Biochemist: How does a nanobody grip a surface where greasy side chains, charged groups and backbone hydrogen-bonding partners lie side by side? That is the problem at this site on endoribonuclease YbeY from Polynucleobacter.

The target sequence is: MPSQKYLVNTQFASTAIQNKWEPLLANAQLKKWIKAACKLPFEFTLRLVNAKEGLALNQAYRDGDHATNILTFSLNDEDSDLTKDTILADFVFCMPVIEKEAKAQGKEVLHHFIHLLVHGVLHAQGFDHEDPIEAEAMEALEIAILHRLKLENPYI

The starting nanobody is: QVQLQESGGGLVQPGGSLRLSCAASGFTISKFMMHWVRQAPEKGLEWVSTIWMFLGSTQYKDSVKGRFTVSRDNAKNTLYLQMNSLKPEDAAQYYCARATLIGSRGRLRLYRGQGTQVTVSS

This is the structural model for those sequences.
């Protein structure tokens, strides 16, 4: 039944990124991972980028000068009734950073990507990890979600 | 300090066209992803279109693809939405928006203007 909207769009910043990653990121698979973390209707874009674009975005939005693996952008607004029913967000994945982190941590790159996607999807719904209690609750939820997807606990 | 001002809405017959404008101040629009979103009465916010900062690549909701075109004029710091072949389901308050980067705080605030009304007569 198509009464609920679960939309995922993917963009690849280069042909090289697309050739490497698109075969692992089929739309149905992305929806499966996201639906494990989000029960609400959603319209998401996942953009996979190189280090130059990732830095440019981090500089523009955060004045950052360091690499970041995922940037999560929300079109929802907690303080108004404009954002009632659908989670609207964009996720930018800096693939060279993610690959380097996975290697340094001894993780499969796809598993690290899925964890970051789940993390971003929780943030897009308003979950927070700013204080220790909220951080512990969010991490516990991430672990439970990844376990349902047959993935190892990323916080060991 | 970040300000967005939408204009160009109005009443149009089905099949007609409108061009929406969004003047931005307090930031340079070409350095950010910019969005058009809309809201019909008693409904939630609906994403319509995005233009990306780096190369200006565009993305559209399927229901408007081929009918709507997002663009920007960097010299005027202005975002546009050309809407052709308008349908009654396109009637809504339209907002241009800059998404919020989600940080450690958890609060979400959408940068947008007051919107401009598009009405499509039945």
């Amino acid at each position: 039944m198509p009464s609920q909207k679960y939309l995922v769009n993917t963009q690849f910043a280069s042909t090289a990124i697309q050739n490497k990653w698109e075969p692992l990121l089929a739309n149905a698979q992305l929806k499966k991972w996201i639906k494990a973390a989000c029960k609400l209707p959603f319209e998401f874009t996942l953009r996979l980028v190189n280090a130059k674009e990732g830095l440019a975005l981090n500089q523009a939005y955060r004045d950052g000068d360091h690499a970041t693996n995922i940037l999560t952008f929300s079109l929802n607004d907690e303080d108004s009734d404009l954002t009632k029913d659908t989670i609207l967000a964009d996720f930018v994945f800096c693939m060279p950073v993610i690959e380097k982190e996975a290697k340094a941590q001894g993780k499969e790159v796809l598993h690290h990507f899925i964890h970051l996607l789940v993390h971003g999807v929780l943030h897009a719904q308003g979950f927070d990890h700013e204080d220790p209690i909220e951080a512990e609750a969010m991490e516990a939820l991430e672990i439970a979600i990844l376990h349902r997807l047959k993935l190892e606990n990323p916080y060991i | 300090q970040v300000q967005l001002q939408e204009s160009g809405g109005g009443l149009v017959q089905p099949g007609g066209s409108l061009r929406l404008s969004c003047a931005a101040s307090g930031f340079t629009i070409s350095k950010f992803m910019m969005h058009w979103v809309r809201q019909a009465p008693e409904k939630g916010l609906e994403w319509v279109s995005t233009i990306w900062m780096f190369l200006g690549s565009t993305q559209y909701k399927d229901s408007v693809k081929g009918r709507f075109t997002v663009s920007r004029d960097n010299a005027k710091n202005t975002l546009y939405l050309q809407m052709n072949s308008l349908k009654p389901e396109d009637a809504a308050q339209y907002y241009c928006a800059r998404a919020t980067l989600i940080g450690s705080r958890g609060r979400l605030r959408l940068y947008r203007g007051q919107g401009t009304q598009v009405t499509v007569s039945s």

Structural biologist: The structures and binding effects here are presumably sensible estimates from computation, and none is measured. Numbering runs sequentially along each chain, with no antibody scheme. At the start, the binder's CDR1 meets a target helix, CDR2 spans that helix and the sheet, and CDR3 pairs with the strand carrying target T72 and S74. Every mutation is in the binder, and each mutant is compared with the current lead, initially this starting design.

Biochemist: Is A99→H a better binder, a worse one, or equivalent?

Structural biologist: A far worse binder, by prediction. In CDR3, A99 rests its methyl group against target F73 and L75, and with histidine no reliable bound arrangement emerges. A larger, polar ring probably fits poorly against that hydrophobic pair.

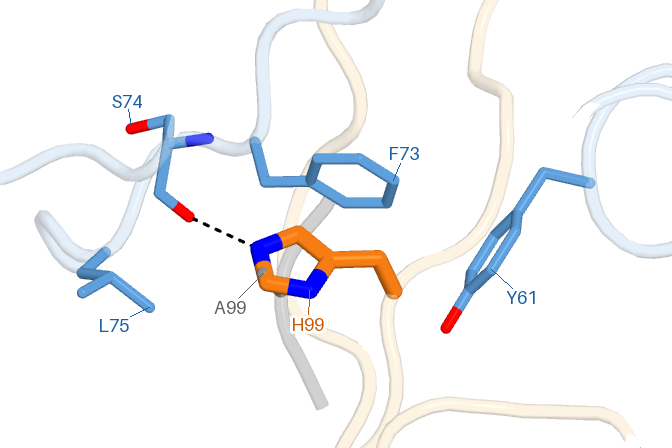
A99→H, with the old side chain gray, the new one orange, and target Y61, F73, S74 and L75 blue. Each close-up shows one of several predicted models, with close polar atoms joined by dashes; the discussion ignores those that don't recur across predictions.

Biochemist: Does G103→T + R105→E hold the target more tightly?

Structural biologist: Seemingly not; its predicted grip loosens sharply, leaving no dependable pose. In CDR3, G103 has no steady partner, while R105 lies against target E130. Reversing the charge could repel that glutamate, but losing glycine's flexibility may also matter.

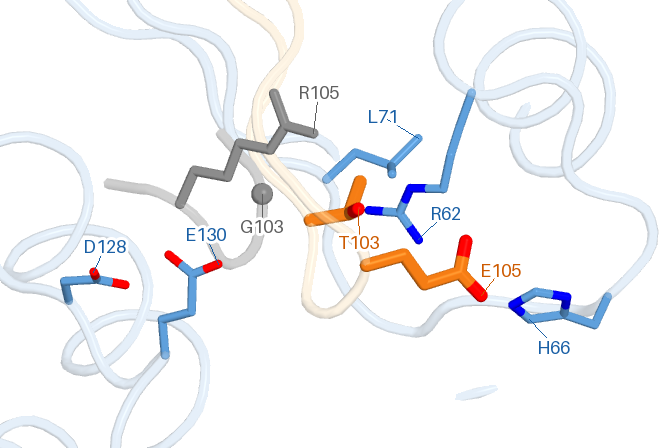
G103→T + R105→E overlaid on the earlier design's pose, near target R62, D128 and E130.

Biochemist: How does L101→H alter recognition?

Structural biologist: Predicted recognition worsens greatly. L101 in CDR3 nestles among target Y61, R62, L71 and F73, whereas the mutant cannot be placed with confidence. This largely hydrophobic cluster presumably suits leucine better than a polar imidazole.

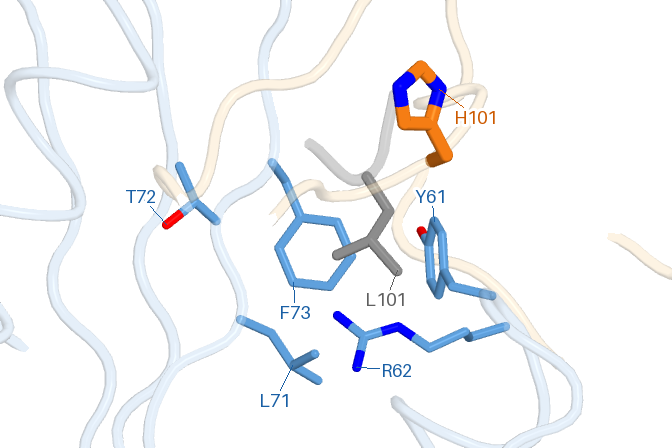
L101→H overlaid on the earlier design's pose, among target Y61, R62, L71 and F73.

Biochemist: Will S104→G + L110→F let the binder engage more strongly?

Structural biologist: No, it is expected to engage far less strongly, with no convincing complex. In the lead's CDR3, S104 grazes target E130, and L110 leans on target L75 and D77. Phenylalanine might crowd those neighbours, or glycine might slacken the loop.

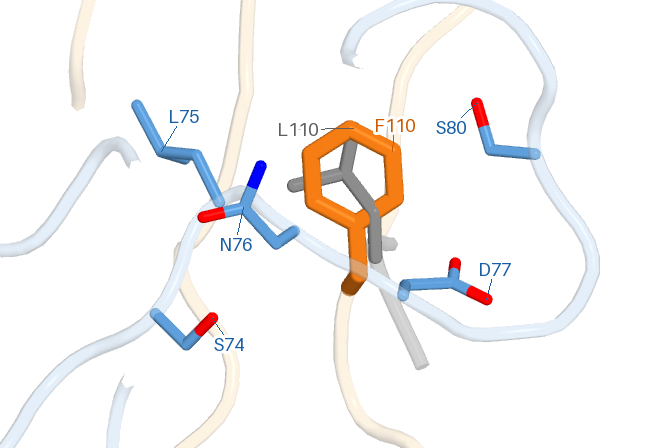
L110→F beside target S74, L75, N76 and D77.

Biochemist: How would you rate K31→H + F32→W: better, worse or equivalent?

Structural biologist: Much worse in the prediction. In CDR1, K31 only brushes target A60, while F32 sits against target A60 and Y61. The mutant's placement is uncertain. Tryptophan may be too bulky for this helix surface, though its effect cannot be separated from the histidine's.

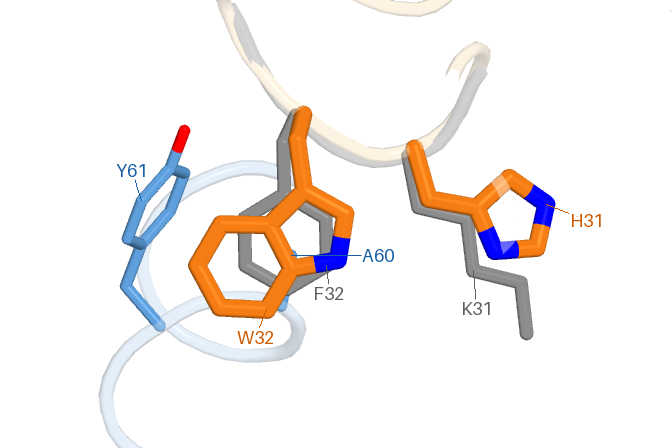
K31→H + F32→W beside target A60 and Y61.

Biochemist: Does G103→L + S104→P hold on more tightly?

Structural biologist: Seemingly yes; predicted binding improves, and this becomes the current lead. L103 lightly touches target R62, where glycine had no steady contact, and P104 settles against target E130, which serine only grazed. Binder R105 gains a backbone hydrogen bond to target D128 and binder W47 meets target E43, while binder Q59 lets go of target T45. Both mutations could restrict CDR3 to a useful shape, so neither gets sole credit.

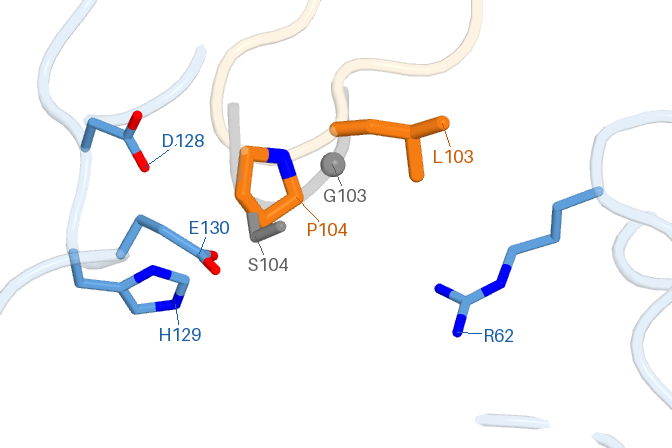
G103→L + S104→P with target R62, D128, H129 and E130.

Biochemist: What does F32→L do to recognition?

Structural biologist: Modelled recognition deteriorates badly. The phenyl ring lies against target A60 and Y61, and leucine yields no trustworthy pose. Hydrophobicity alone appears insufficient here, and the ring's flat shape probably matters.

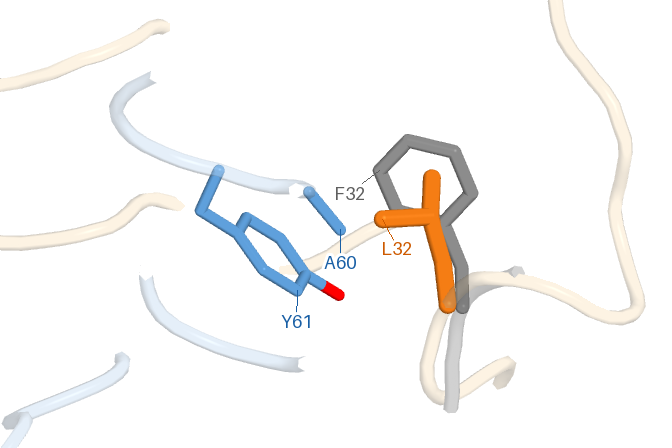
F32→L beside target A60 and Y61.

Biochemist: Will F54→L + T100→G engage the target more strongly?

Structural biologist: Yes, more strongly by prediction, and both mutations join the current lead. In CDR2, F54 touches target K52 and E53, while leucine keeps only the latter. Binder position 100 retains its backbone hydrogen bond with target S74. Binder G106 gains a backbone bond to target E130, while the framework loses contacts with target L82 and T83. Glycine may let CDR3 settle more comfortably, but the local contacts don't explain the gain.

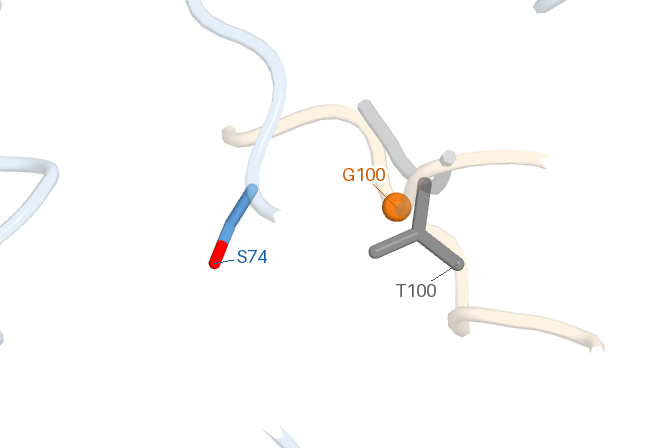
T100→G beside target S74.

Biochemist: Is M33→K + P104→Q better, worse or equivalent?

Structural biologist: Far worse, as computed, with no reliable placement. M33 in CDR1 touches target F73 and bonds through its backbone to target Y61, while P104 skims target D128, H129 and E130. Burying a charge beside an aromatic ring could be costly, as could releasing proline's constraint on the loop.

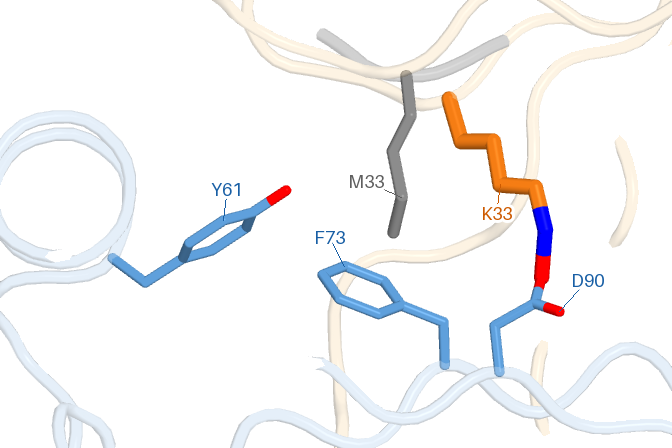
M33→K near target Y61, F73 and D90.

Biochemist: Does K31→E + Q59→Y tighten the hold?

Structural biologist: Seemingly not; the predicted grip stays similar, and the current lead stands. Binder position 31 brushes target A60 with either charge. In CDR2, Q59 touches target N9 and Q11 and bonds to the backbone of target T10, whereas tyrosine lies against target Q11 and R47, bonding to the arginine. However, binder S57 and T58 lose their hydrogen bonds to target R47 and Q11, respectively, so gains and losses may cancel.

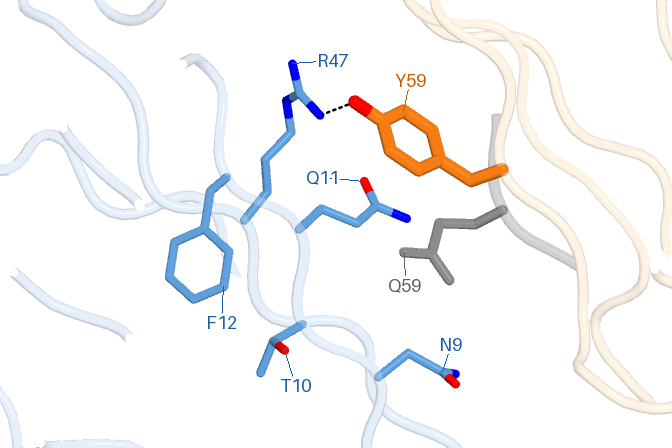
Q59→Y with target N9, T10, Q11 and R47.

Biochemist: How does M33→N change recognition?

Structural biologist: Predicted recognition improves, making this the current lead. Asparagine keeps the backbone bond to target Y61 but gives up methionine's contact with target F73. Binder W52 gains contacts with target T45 and D90, while binder L108 leaves target R62. The shorter side chain may let that tryptophan seat more closely on the sheet.

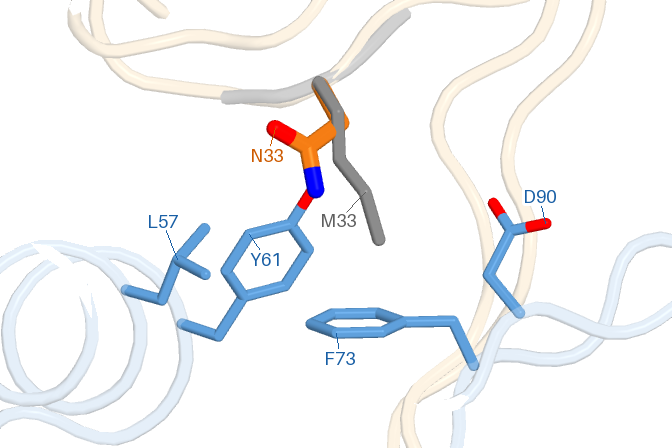
M33→N among target L57, Y61, F73 and D90.

Biochemist: Will S57→Q + A97→F strengthen engagement?

Structural biologist: No, it is predicted to engage about as strongly, so neither mutation is kept. At binder position 57 in CDR2, glutamine bonds to target R47 just as serine does. At the base of CDR3, F97 makes fuller contact with target L75 than alanine, without evident benefit.

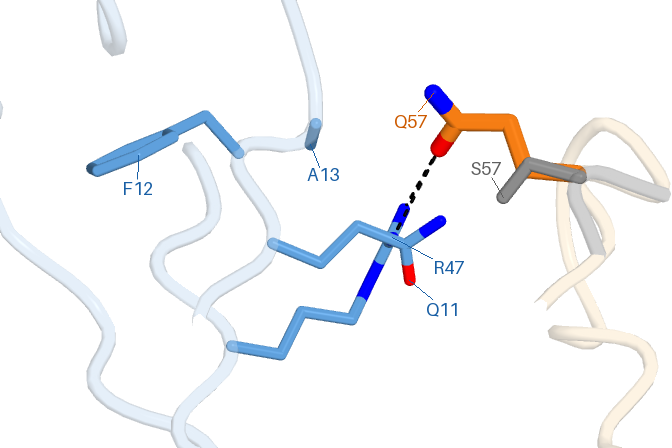
S57→Q near target Q11, F12, A13 and R47.

Biochemist: Evaluate F32→Q + L101→Q: better, worse or equivalent?

Structural biologist: Far worse by prediction, and no credible complex forms. Binder F32 and L101 both touch target Y61, with the leucine also reaching target R62, L71 and F73. Glutamines probably lose hydrophobic packing while bringing amides that need partners, consistent with the single mutants at both positions.

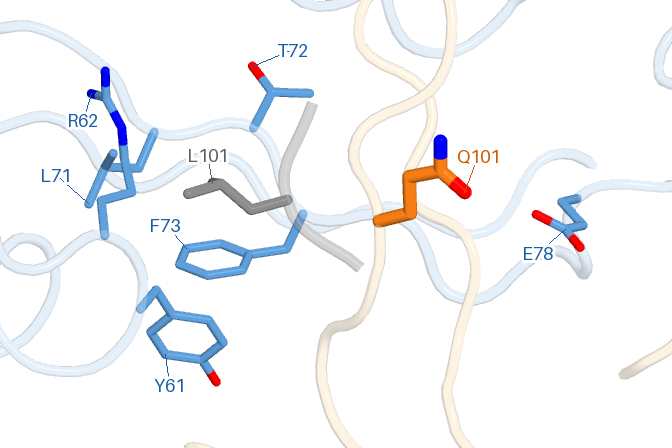
L101→Q overlaid on the earlier design's pose, among target Y61, R62, L71 and F73.

Biochemist: Does N33→L + P104→S grip more tightly?

Structural biologist: Seemingly not; its computed grip loosens greatly. Both positions keep their backbone bonds, to target Y61 and H129 respectively, and leucine adds contact with target F73. But binder W52 loses target T45 and D90, and a bond to target Q11 passes from binder T58 to Q59. Leucine may displace the tryptophan, or serine may loosen CDR3. These modest shifts don't fully explain so large a drop.

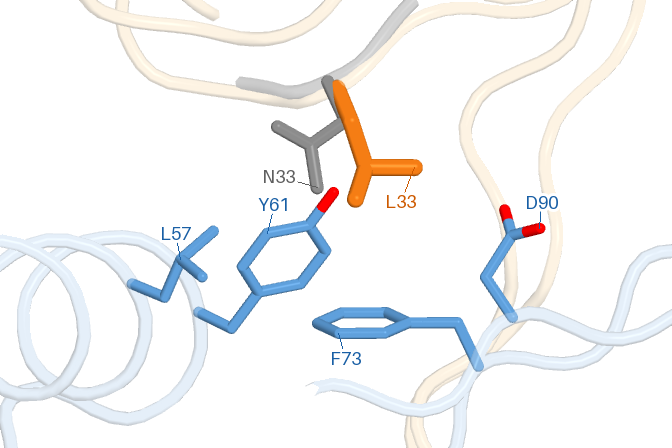
N33→L among target L57, Y61, F73 and D90.

Biochemist: How does H35→Y + G106→R affect recognition?

Structural biologist: Recognition is predicted to worsen markedly. H35 in CDR1 touches target L75, and tyrosine keeps that contact while adding a hydrogen bond to target D90. In CDR3, G106 bonds through its backbone to target E130, which arginine merely grazes. The loop may need glycine's geometry, or tyrosine may fit poorly despite its new bond.

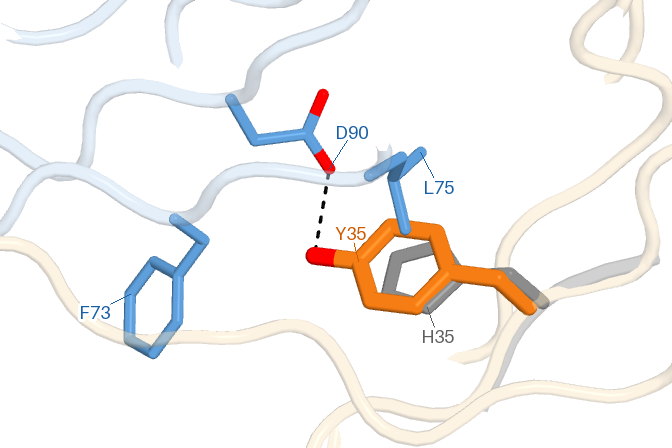
H35→Y with target F73, L75 and D90.

Biochemist: Will L54→F let it engage more strongly?

Structural biologist: No, about as strongly in the model, so leucine stays. In the current lead it touches target K52 and E53. Phenylalanine adds target A56, while binder W52 loses its packing against target Q11. This reversal suggests that T100→G supplied the earlier paired gain, although the background now differs at binder position 33.

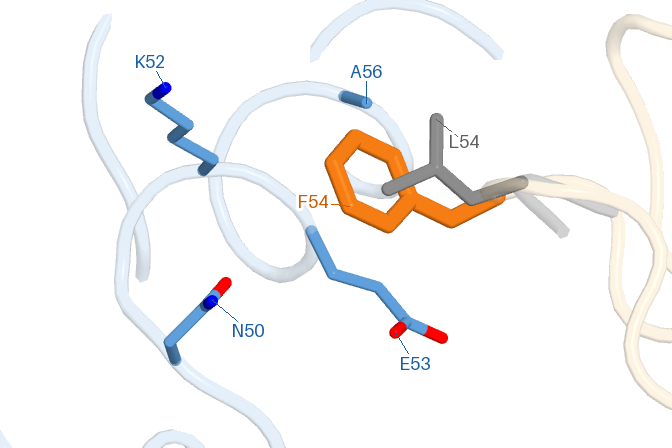
L54→F near target K52, E53 and A56.

Biochemist: Is H35→Y + Q59→Y better, worse or equivalent?

Structural biologist: Much worse, by prediction. Binder H35 and Q59 touch target L75 and Q11, respectively, and the double tyrosine mutant has no dependable pose. Suspicion falls on H35→Y, which appears in two poor mutants, whereas Q59→Y is tolerated in an earlier pairing. Neither is examined alone, though.

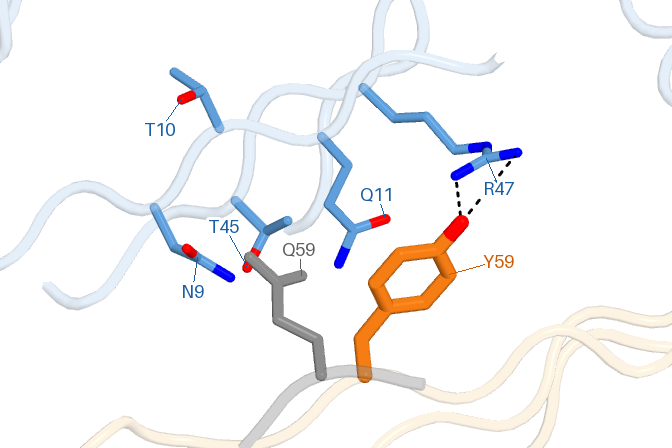
Q59→Y with target N9, Q11, T45 and R47.

Biochemist: Which design ranks best overall?

Structural biologist: The one carrying M33→N + F54→L + T100→G + G103→L + S104→P. It is predicted to bind far better than the start, with a confidently modelled interface.

Its sequence is: QVQLQESGGGLVQPGGSLRLSCAASGFTISKFNMHWVRQAPEKGLEWVSTIWMLLGSTQYKDSVKGRFTVSRDNAKNTLYLQMNSLKPEDAAQYYCARAGLILPRGRLRLYRGQGTQVTVSS

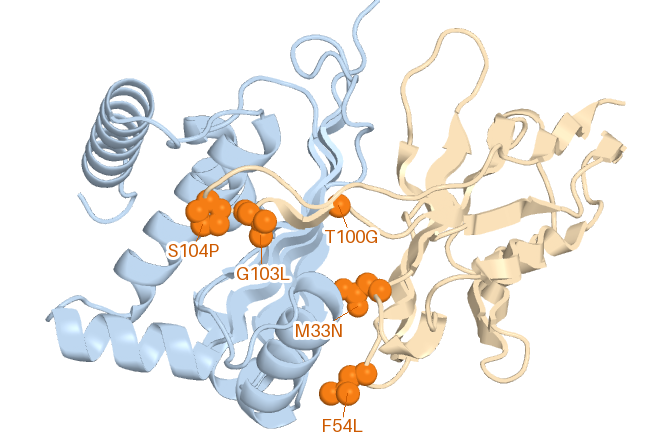
The whole final complex, with the target pale blue, the binder pale orange and side chains that differ from the start as orange spheres.

Biochemist: So what does this target want from a binder?

Structural biologist: The predictions favor a closely fitted hydrophobic centre: binder F32 against target A60 and Y61, binder L101 among target Y61, L71 and F73, and a small binder A99 against target F73 and L75. Alongside, binder G100 and I102 pair backbone to backbone with target S74 and T72. Binder W52 covers the sheet, apparently helped by a short, neutral, polar residue at binder position 33.

In CDR3, they favor L103 and P104 together, with R105 and G106 retained beside target E130 and L110 beside target L75, though that evidence comes from paired mutations. Binder positions 31, 54, 57, 59 and 97 seem more forgiving.

They disfavor replacing binder F32, making L101 polar or putting histidine at 99, and, less certainly, tyrosine at 35, lysine or leucine at 33, and an acid at 105. Extra contacts alone do not reliably improve predicted binding; preserving the central fit and the shape of CDR3 appears to count for more.